Client: The target is the CRISPR type III-B/RAMP module-associated protein Cmr5, from bacteria.

Target sequence: MTHPTLEQQRAQNAWDVSANYDKELVNIAKGLPALIMNSGLMQVLAFCHDKGGKHEKVATDLRQWLSTRRIGELNNADFNAVMQALLNAKPHDYQRINAEAFAWLKWLRQMAAARVKQ

Starting nanobody sequence: QLQLVETGGGLVKPGGSLRLSCVVSGFSLTDAVMAWVRQAPGKELEWVSSIFDDGKYKYYEDSVKGRFTISTDNAKNTLYLQMSSLKPEDTAVYYCARLSLKPSSSGDWNIHWGQGTQVTVSS

Structure prediction before any mutation:
């Protein structure tokens, strides 16, 4: 049995979660990498949670993916649990979580866009 | 049984051209997004191009626009990538991928990958 690579796992998850994305969700997903780069992962997750609605939908999908990677204390997709894990993260683990978020969002924005045009 | 088989890779000088083919068996091209995805040595997978709705919607990564053309031949159940003006940075293994638009019976939205074909652009 061939085990999928981490990149293939990211791609598969992104295709699965984007199955029902509408245009608004696609636009939010496309914008998240720049927001994270400019404001930081914790700040963006908090912003999306406060705003609710479709922003929180995309942020929830991101938290669910991150929780599968089990970096540091991040093993639960609940908003409060993720924020606590990030607050407690050593710098090395924070950087790994941040890198994972970017790697997954690369796939999400491309795949979500491909789904909407269908 | 779904199978994707890529051919057409090889060694080519900068500025040259290659045509990649992906023969799909077991499934139709029309119920999926078909894509070319590449991986350069030591790099992550990069989405190169995709095609949907019998050619109505095509996507190209910025670095390949104007140089690469994606197409299908539904009678042969084959996906193509025509590559021209090749550059050393195009060196990679090129994978054909079928991204299903219908969930499996278990609710999963399957992606199926070919085994890849090597493209090497070198002087």
């Amino acid at each position: 049995m061939t085990h999928p690579t981490l990149e293939q796992q990211r791609a598969q998850n992104a295709w699965d979660v984007s199955a029902n994305y509408d245009k608004e969700l696609v636009n939010i997903a496309k914008g998240l990498p720049a927001l994270i780069m400019n404001s930081g992962l914790m700040q963006v997750l908090a912003f999306c949670h406060d705003k609710g609605g479709k922003h929180e939908k995309v942020a929830t999908d991101l938290r669910q993916w991150l929780s599968t990677r089990r970096i540091g204390e991040l093993n639960n997709a609940d908003f409060n649990a993720v924020m606590q894990a990030l607050l407690n993260a050593k710098p090395h683990d924070y950087q790994r979580i941040n890198a994972e978020a970017f790697a997954w969002l690369k796939w999400l924005r491309q795949m979500a866009a491909a789904r909407v045009k269908q | 049984q779904l199978q994707l088989v890529e051919t057409g890779g090889g060694l080519v000088k900068p500025g040259g051209s290659l045509r990649l083919s992906c023969v799909v068996s077991g499934f139709s091209l029309t119920d999926a997004v078909m894509a070319w995805v590449r991986q350069a040595p030591g790099k992550e997978l990069e989405w190169v191009s995709s095609i949907f709705d019998d050619g109505k919607y095509k996507y190209y990564e910025d670095s390949v626009k104007g140089r690469f053309t994606i197409s299908t031949d539904n009678a042969k159940n084959t996906l193509y990538l025509q590559m021209s003006s090749l550059k050393p940075e195009d060196t990679a293994v090129y994978y054909c991928a079928r991204l299903s638009l219908k969930p499996s019976s278990s609710g999963d939205w399957n992606i199926h990958w070919g085994q890849g074909t090597q493209v090497t652009v070198s002087s």

Consultant: All structures and binding effects here are predicted, not measured.

Client: The first trial changes the binder's serine 100 to glycine. Ser100, in the CDR3 loop, makes a backbone hydrogen bond with the target's Trp15. Is binding better afterwards, or not?

Consultant: Not. It is predicted to be far worse, so the starting design remains the reference, the best so far. The variant has no reliable placement on the target. Glycine allows the backbone more freedom, which may leave the loop too mobile.

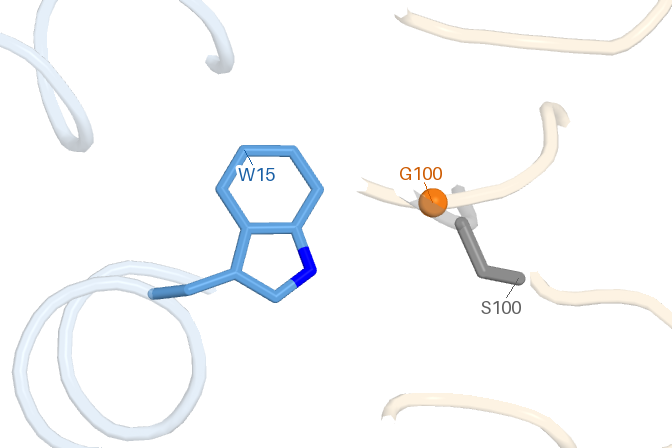
Serine 100 to glycine beside the target's Trp15, with the old side chain in gray, the new residue in orange and the target in blue. Dashes in these pictures mark polar contacts in a single prediction; the text follows the consensus of the predictions, so the two can differ.

Client: The binder's Ile111, in CDR3, lies against the target's Ala11, Gln12, Trp15 and Met111, with a backbone hydrogen bond to Gln12. Does changing isoleucine 111 to leucine tend to improve or spoil binding?

Consultant: It is predicted to spoil it badly, and Ile111 stays. No dependable bound arrangement emerges. Leucine is equally large and similarly hydrophobic but branches farther from the backbone, so this helical surface probably selects for shape.

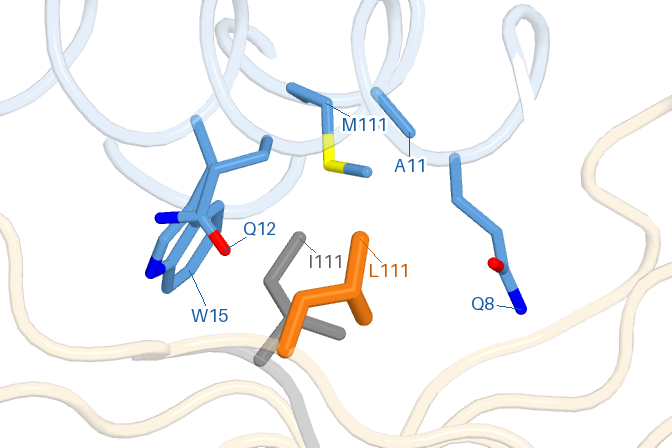
Isoleucine 111 to leucine, among the target's Gln8, Ala11, Gln12, Trp15 and Met111.

Client: Leu101, also in CDR3, rests on the target's Trp15. Would changing leucine 101 to valine tighten or loosen the grip?

Consultant: Loosen it greatly, the prediction says, so the reference is unchanged. The shorter valine might not reach Trp15, but without a trustworthy model of the complex the cause is uncertain.

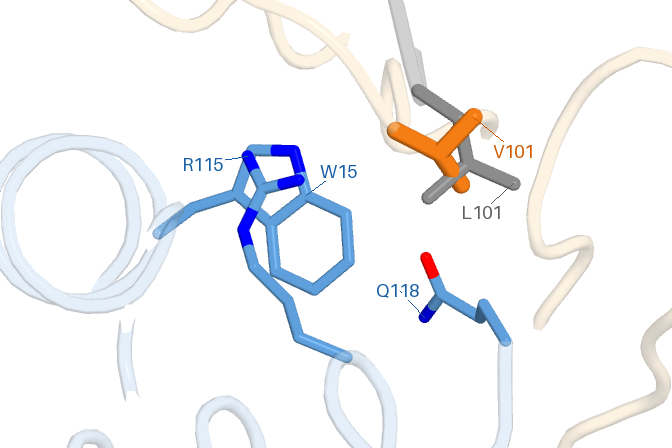
Leucine 101 to valine, laid onto the earlier design's pose, with the target's Trp15, Arg115 and Gln118.

Client: The next trial changes phenylalanine 52 to serine in CDR2, where the ring contacts the target's Lys117. Is this a stronger binder than the reference, or a weaker one?

Consultant: A far stronger one in the prediction, and it becomes the reference. Ser52 still contacts Lys117. Elsewhere, the binder's Glu44 gains a salt bridge with the target's Arg10, and the binder's Tyr57 meets the target's Gln118. A small polar side chain probably suits this charged loop better than a bulky ring, letting its neighbours settle.

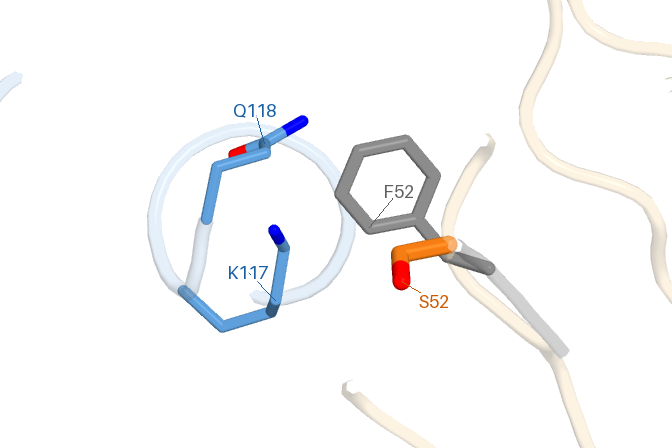
Phenylalanine 52 to serine, beside the target's Lys117 and Gln118.

Client: Now CDR3 takes leucine 101 to threonine and asparagine 110 to tyrosine. Leu101 touches the target's Trp15, while Asn110 hydrogen-bonds to the target's Gln12 and Asp16, including a backbone bond with Gln12. What does the pair do to affinity?

Consultant: It raises the predicted affinity, and both replacements join the reference. Thr101 keeps the Trp15 contact, while Tyr110 only grazes Gln12. The binder's Trp109 trades packing against the target's Pro4 and Gln12 for Ala19 and Arg115, and gains a backbone hydrogen bond to Gln12. That reseating may outweigh the lost asparagine bonds, but neither replacement can be credited alone.

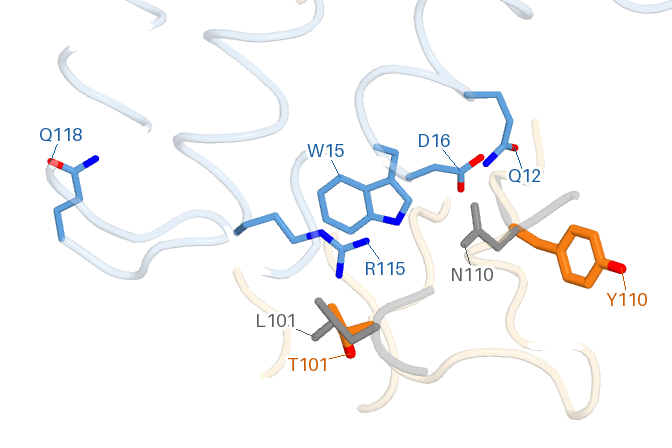
Leucine 101 to threonine and asparagine 110 to tyrosine, with the target's Gln12, Trp15, Asp16, Arg115 and Gln118.

Client: The binder's Ser100 still has its backbone bond to the target's Trp15. Is a variant changing serine 100 to tyrosine worse at binding than the reference?

Consultant: Yes, worse by prediction, so it is not kept. Tyr100 retains the bond, leans on Trp15 and hydrogen-bonds to the target's Asp16. However, the binder's Trp109 loses the target's Ala19 and Arg115, and its Ile111 loses Trp15. The large ring seems to win its contacts by displacing more useful ones.

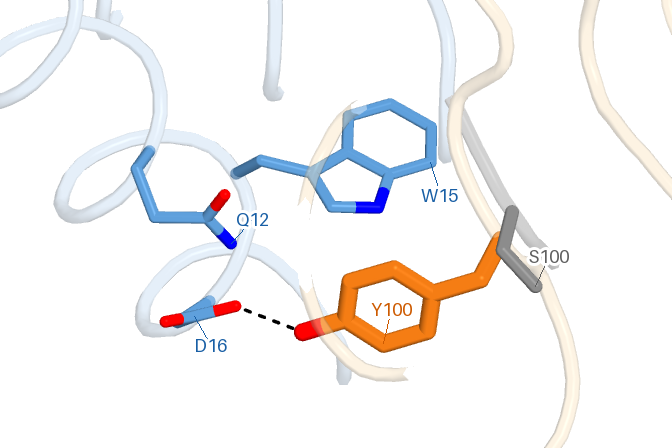
Serine 100 to tyrosine, near the target's Gln12, Trp15 and Asp16.

Client: Leu99 in CDR3 sits against the target's Trp15 and Met111. Is binding better after changing leucine 99 to phenylalanine, or not?

Consultant: Not. Computed binding is worse, and Leu99 stays. Phe99 touches the same residues, and the binder's Trp109 picks up the target's Asp16, but the binder's Ile111 loses its backbone bond to the target's Gln12. The extra bulk may push the loop out of position.

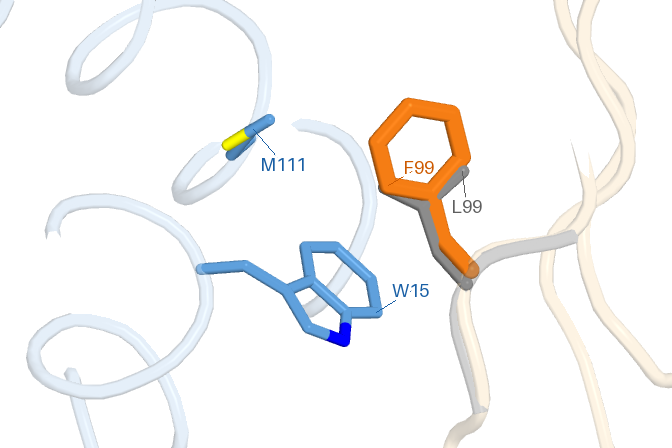
Leucine 99 to phenylalanine, beside the target's Trp15 and Met111.

Client: This trial combines aspartate 54 to asparagine in CDR2 with tryptophan 109 to arginine in CDR3. Asp54 forms a salt bridge with the target's Lys117. Trp109 covers the target's Ala19 and Arg115 and has a backbone bond to Gln12. Does the combination tend to improve or spoil binding?

Consultant: It is expected to spoil it severely, so the reference stands. The binder finds no convincing position. Asparagine removes the charge facing Lys117, and arginine brings a positive charge near Arg115. Either could be responsible.

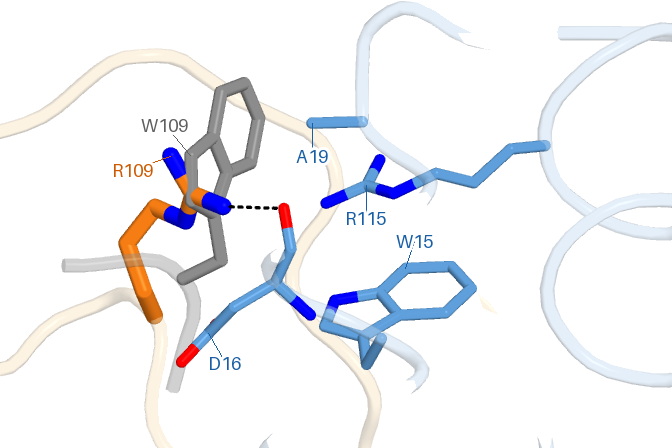
Tryptophan 109 to arginine, with the target's Trp15, Asp16, Ala19 and Arg115.

Client: In the reference, the binder's Ile111 contacts the target's Ala11, Gln12 and Trp15. Would changing isoleucine 111 to phenylalanine tighten or loosen the grip?

Consultant: Loosen it sharply, as modelled, and the replacement is dropped. As with leucine, no reliable complex emerges. The ring is probably too large for a spot that seems fitted to isoleucine.

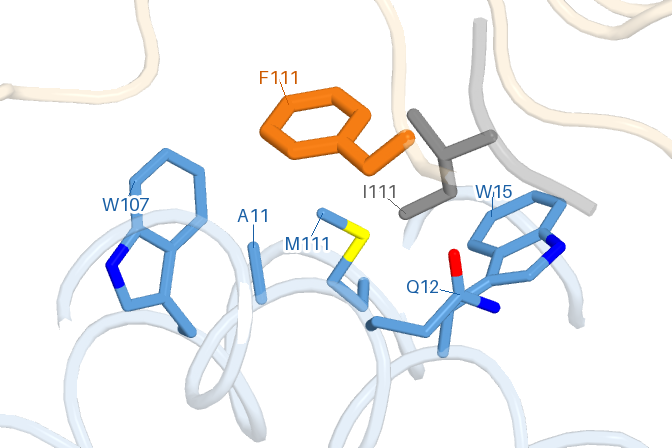
Isoleucine 111 to phenylalanine, among the target's Ala11, Gln12, Trp15, Trp107 and Met111.

Client: Next the binder takes serine 52 to asparagine and tyrosine 110 to leucine. Ser52 contacts the target's Lys117, and Tyr110 just brushes its Gln12. Which describes this variant, stronger than the reference or weaker?

Consultant: Far weaker, by prediction, so neither is kept. Leu110 lies against the target's Gln12, Trp15 and Asp16, with a backbone bond to Gln12. But Asn52 hardly reaches Lys117, and the binder's Asp53 and Asp54 lose their salt bridges to it. The binder's Leu45 also loses a backbone bond to the target's Glu7. These polar losses probably outweigh the new packing, whichever replacement causes them.

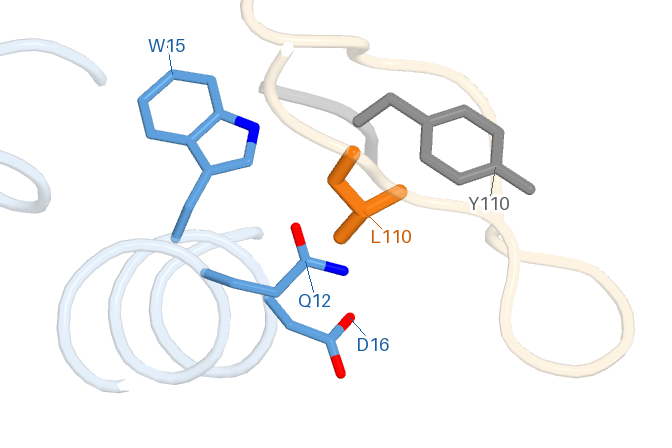
Tyrosine 110 to leucine, beside the target's Gln12, Trp15 and Asp16.

Client: Tyr59 in CDR2 touches the target's Gln110, and the binder's Ile111 meets the target's Ala11, Gln12 and Trp15. What does changing tyrosine 59 to glutamine and isoleucine 111 to valine do to affinity?

Consultant: It lowers the computed affinity greatly, and the reference holds. Gln59 only skims the target's Ala113. Val111 keeps Gln12 and Trp15 but misses Ala11, and the binder's Trp47 loses the target's Met111. The smaller side chains likely leave the interface underfilled, though their effects cannot be separated.

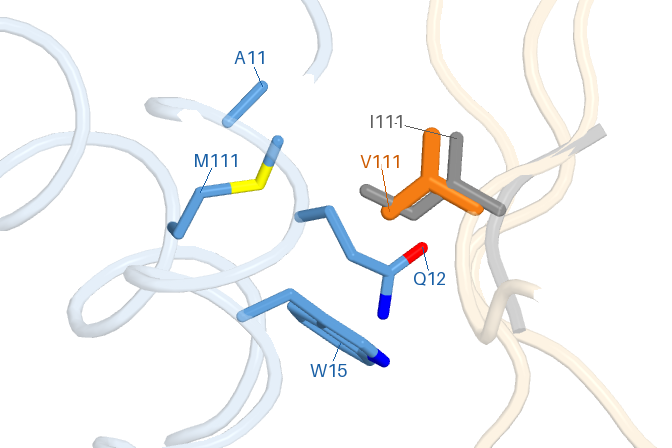
Isoleucine 111 to valine, with the target's Ala11, Gln12, Trp15 and Met111.

Client: Another trial changes the binder's leucine 99 to methionine and isoleucine 111 to methionine. Both original residues touch the target's Trp15, with Leu99 also on its Met111, and Ile111 on its Ala11 and Gln12. Is this variant worse at binding than the reference?

Consultant: Yes, far worse in the prediction, and it is set aside. Met99 keeps leucine's partners, while the binder's new Met111 leaves Trp15 for the target's own Met111. Binder residues farther off suffer too: Asp53, Tyr59 and Trp109 lose the target's Lys117, Gln110 and Arg115, respectively. Flexible, unbranched chains may brace this patch less well than branched ones.

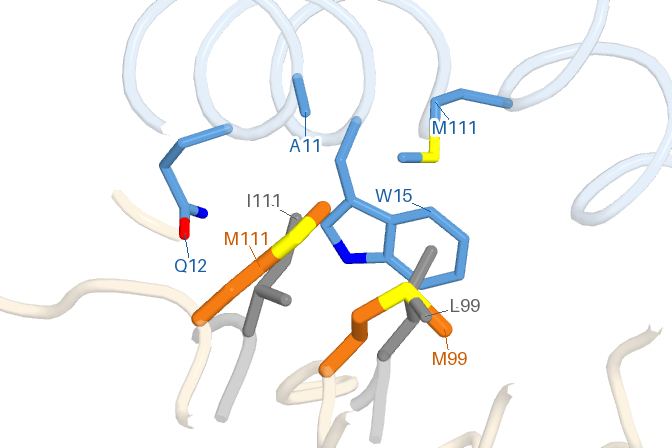
Leucine 99 to methionine and isoleucine 111 to methionine, with the target's Ala11, Gln12, Trp15 and Met111.

Client: The binder's Asp54 pairs with the target's Lys117, and its Trp109 rests on the target's Ala19 and Arg115. Is binding better after changing aspartate 54 to tryptophan and tryptophan 109 to leucine, or not?

Consultant: Not. It is modelled as far worse, leaving the reference in place. Trp54 finds no lasting partner, and neighbouring Asp53 also loses its salt bridge to Lys117. Leu109 keeps the backbone bond to the target's Gln12 but touches Trp15 instead of Ala19 and Arg115. Lost charge pairing and shorter reach may both contribute.

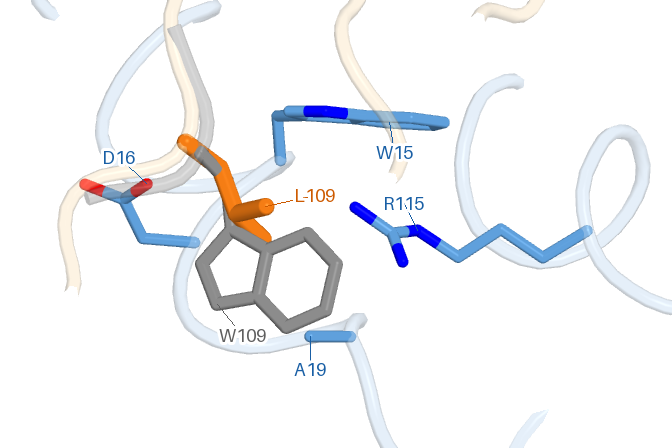
Tryptophan 109 to leucine, near the target's Trp15, Asp16, Ala19 and Arg115.

Client: Take serine 100 to proline, where the binder has a backbone bond to the target's Trp15. Does that tend to improve or spoil binding?

Consultant: It is predicted to improve it, and this variant becomes the reference. Pro100 keeps that bond, lays its ring against Trp15 and adds a backbone hydrogen bond with the target's Arg115. Proline probably holds the loop in a suitable shape with little added bulk, which would fit the poorer results for flexible glycine and large tyrosine.

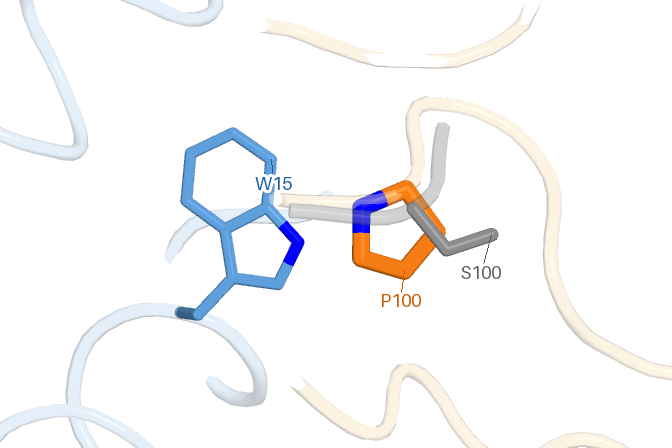
Serine 100 to proline, beside the target's Trp15.

Client: The binder's Trp109 still contacts the target's Ala19 and Arg115, with a backbone bond to Gln12. Would changing tryptophan 109 to glycine tighten or loosen the grip?

Consultant: Loosen it, according to the prediction, so Trp109 stays. Gly109 preserves the backbone bond but loses the packing. This suggests the ring itself contributes, although added flexibility could also matter.

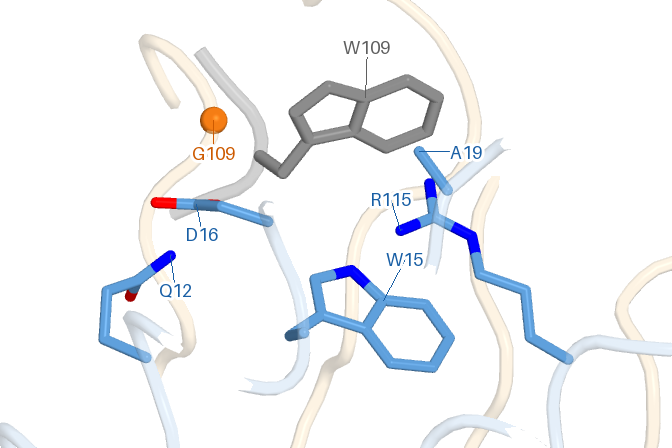
Tryptophan 109 to glycine, with the target's Gln12, Trp15, Asp16, Ala19 and Arg115.

Client: Which design ranks best overall?

Consultant: The one carrying phenylalanine 52 to serine, serine 100 to proline, leucine 101 to threonine and asparagine 110 to tyrosine. It is predicted to bind far better than the start, with a confidently modelled interface.

Its sequence is: QLQLVETGGGLVKPGGSLRLSCVVSGFSLTDAVMAWVRQAPGKELEWVSSISDDGKYKYYEDSVKGRFTISTDNAKNTLYLQMSSLKPEDTAVYYCARLPTKPSSSGDWYIHWGQGTQVTVSS

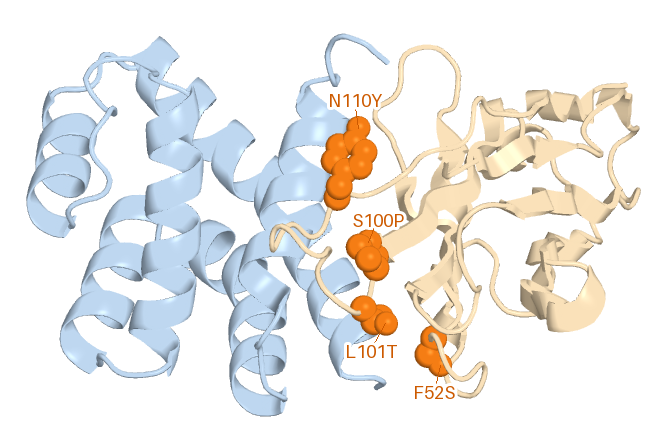
The whole final complex, with the target in pale blue, the binder in pale orange and the side chains that differ from the start as orange spheres.

Client: What does this target want from a binder?

Consultant: The predictions favor closely fitted hydrophobic side chains around the target's Trp15: leucine at binder position 99, proline at 100 and isoleucine at 111, with tryptophan at 109 reaching the target's Ala19 and Arg115. The binder's Thr101 and Tyr110 are supported only as a pair.

Near the target's Lys117, they favor a small serine at binder position 52 and salt-bridging aspartates at 53 and 54, though neither aspartate is tested alone. The framework's Glu44, Leu45 and Trp47, never replaced here, hold the target helix bearing Lys106 and Trp107.

They disfavor glycine at binder positions 100 and 109, aromatic rings at 52, 99 and 100, valine at 101 in the starting design, and every variant tried that replaces Ile111. Above all, they argue against adding a local contact at the cost of the packing and polar bonds around it.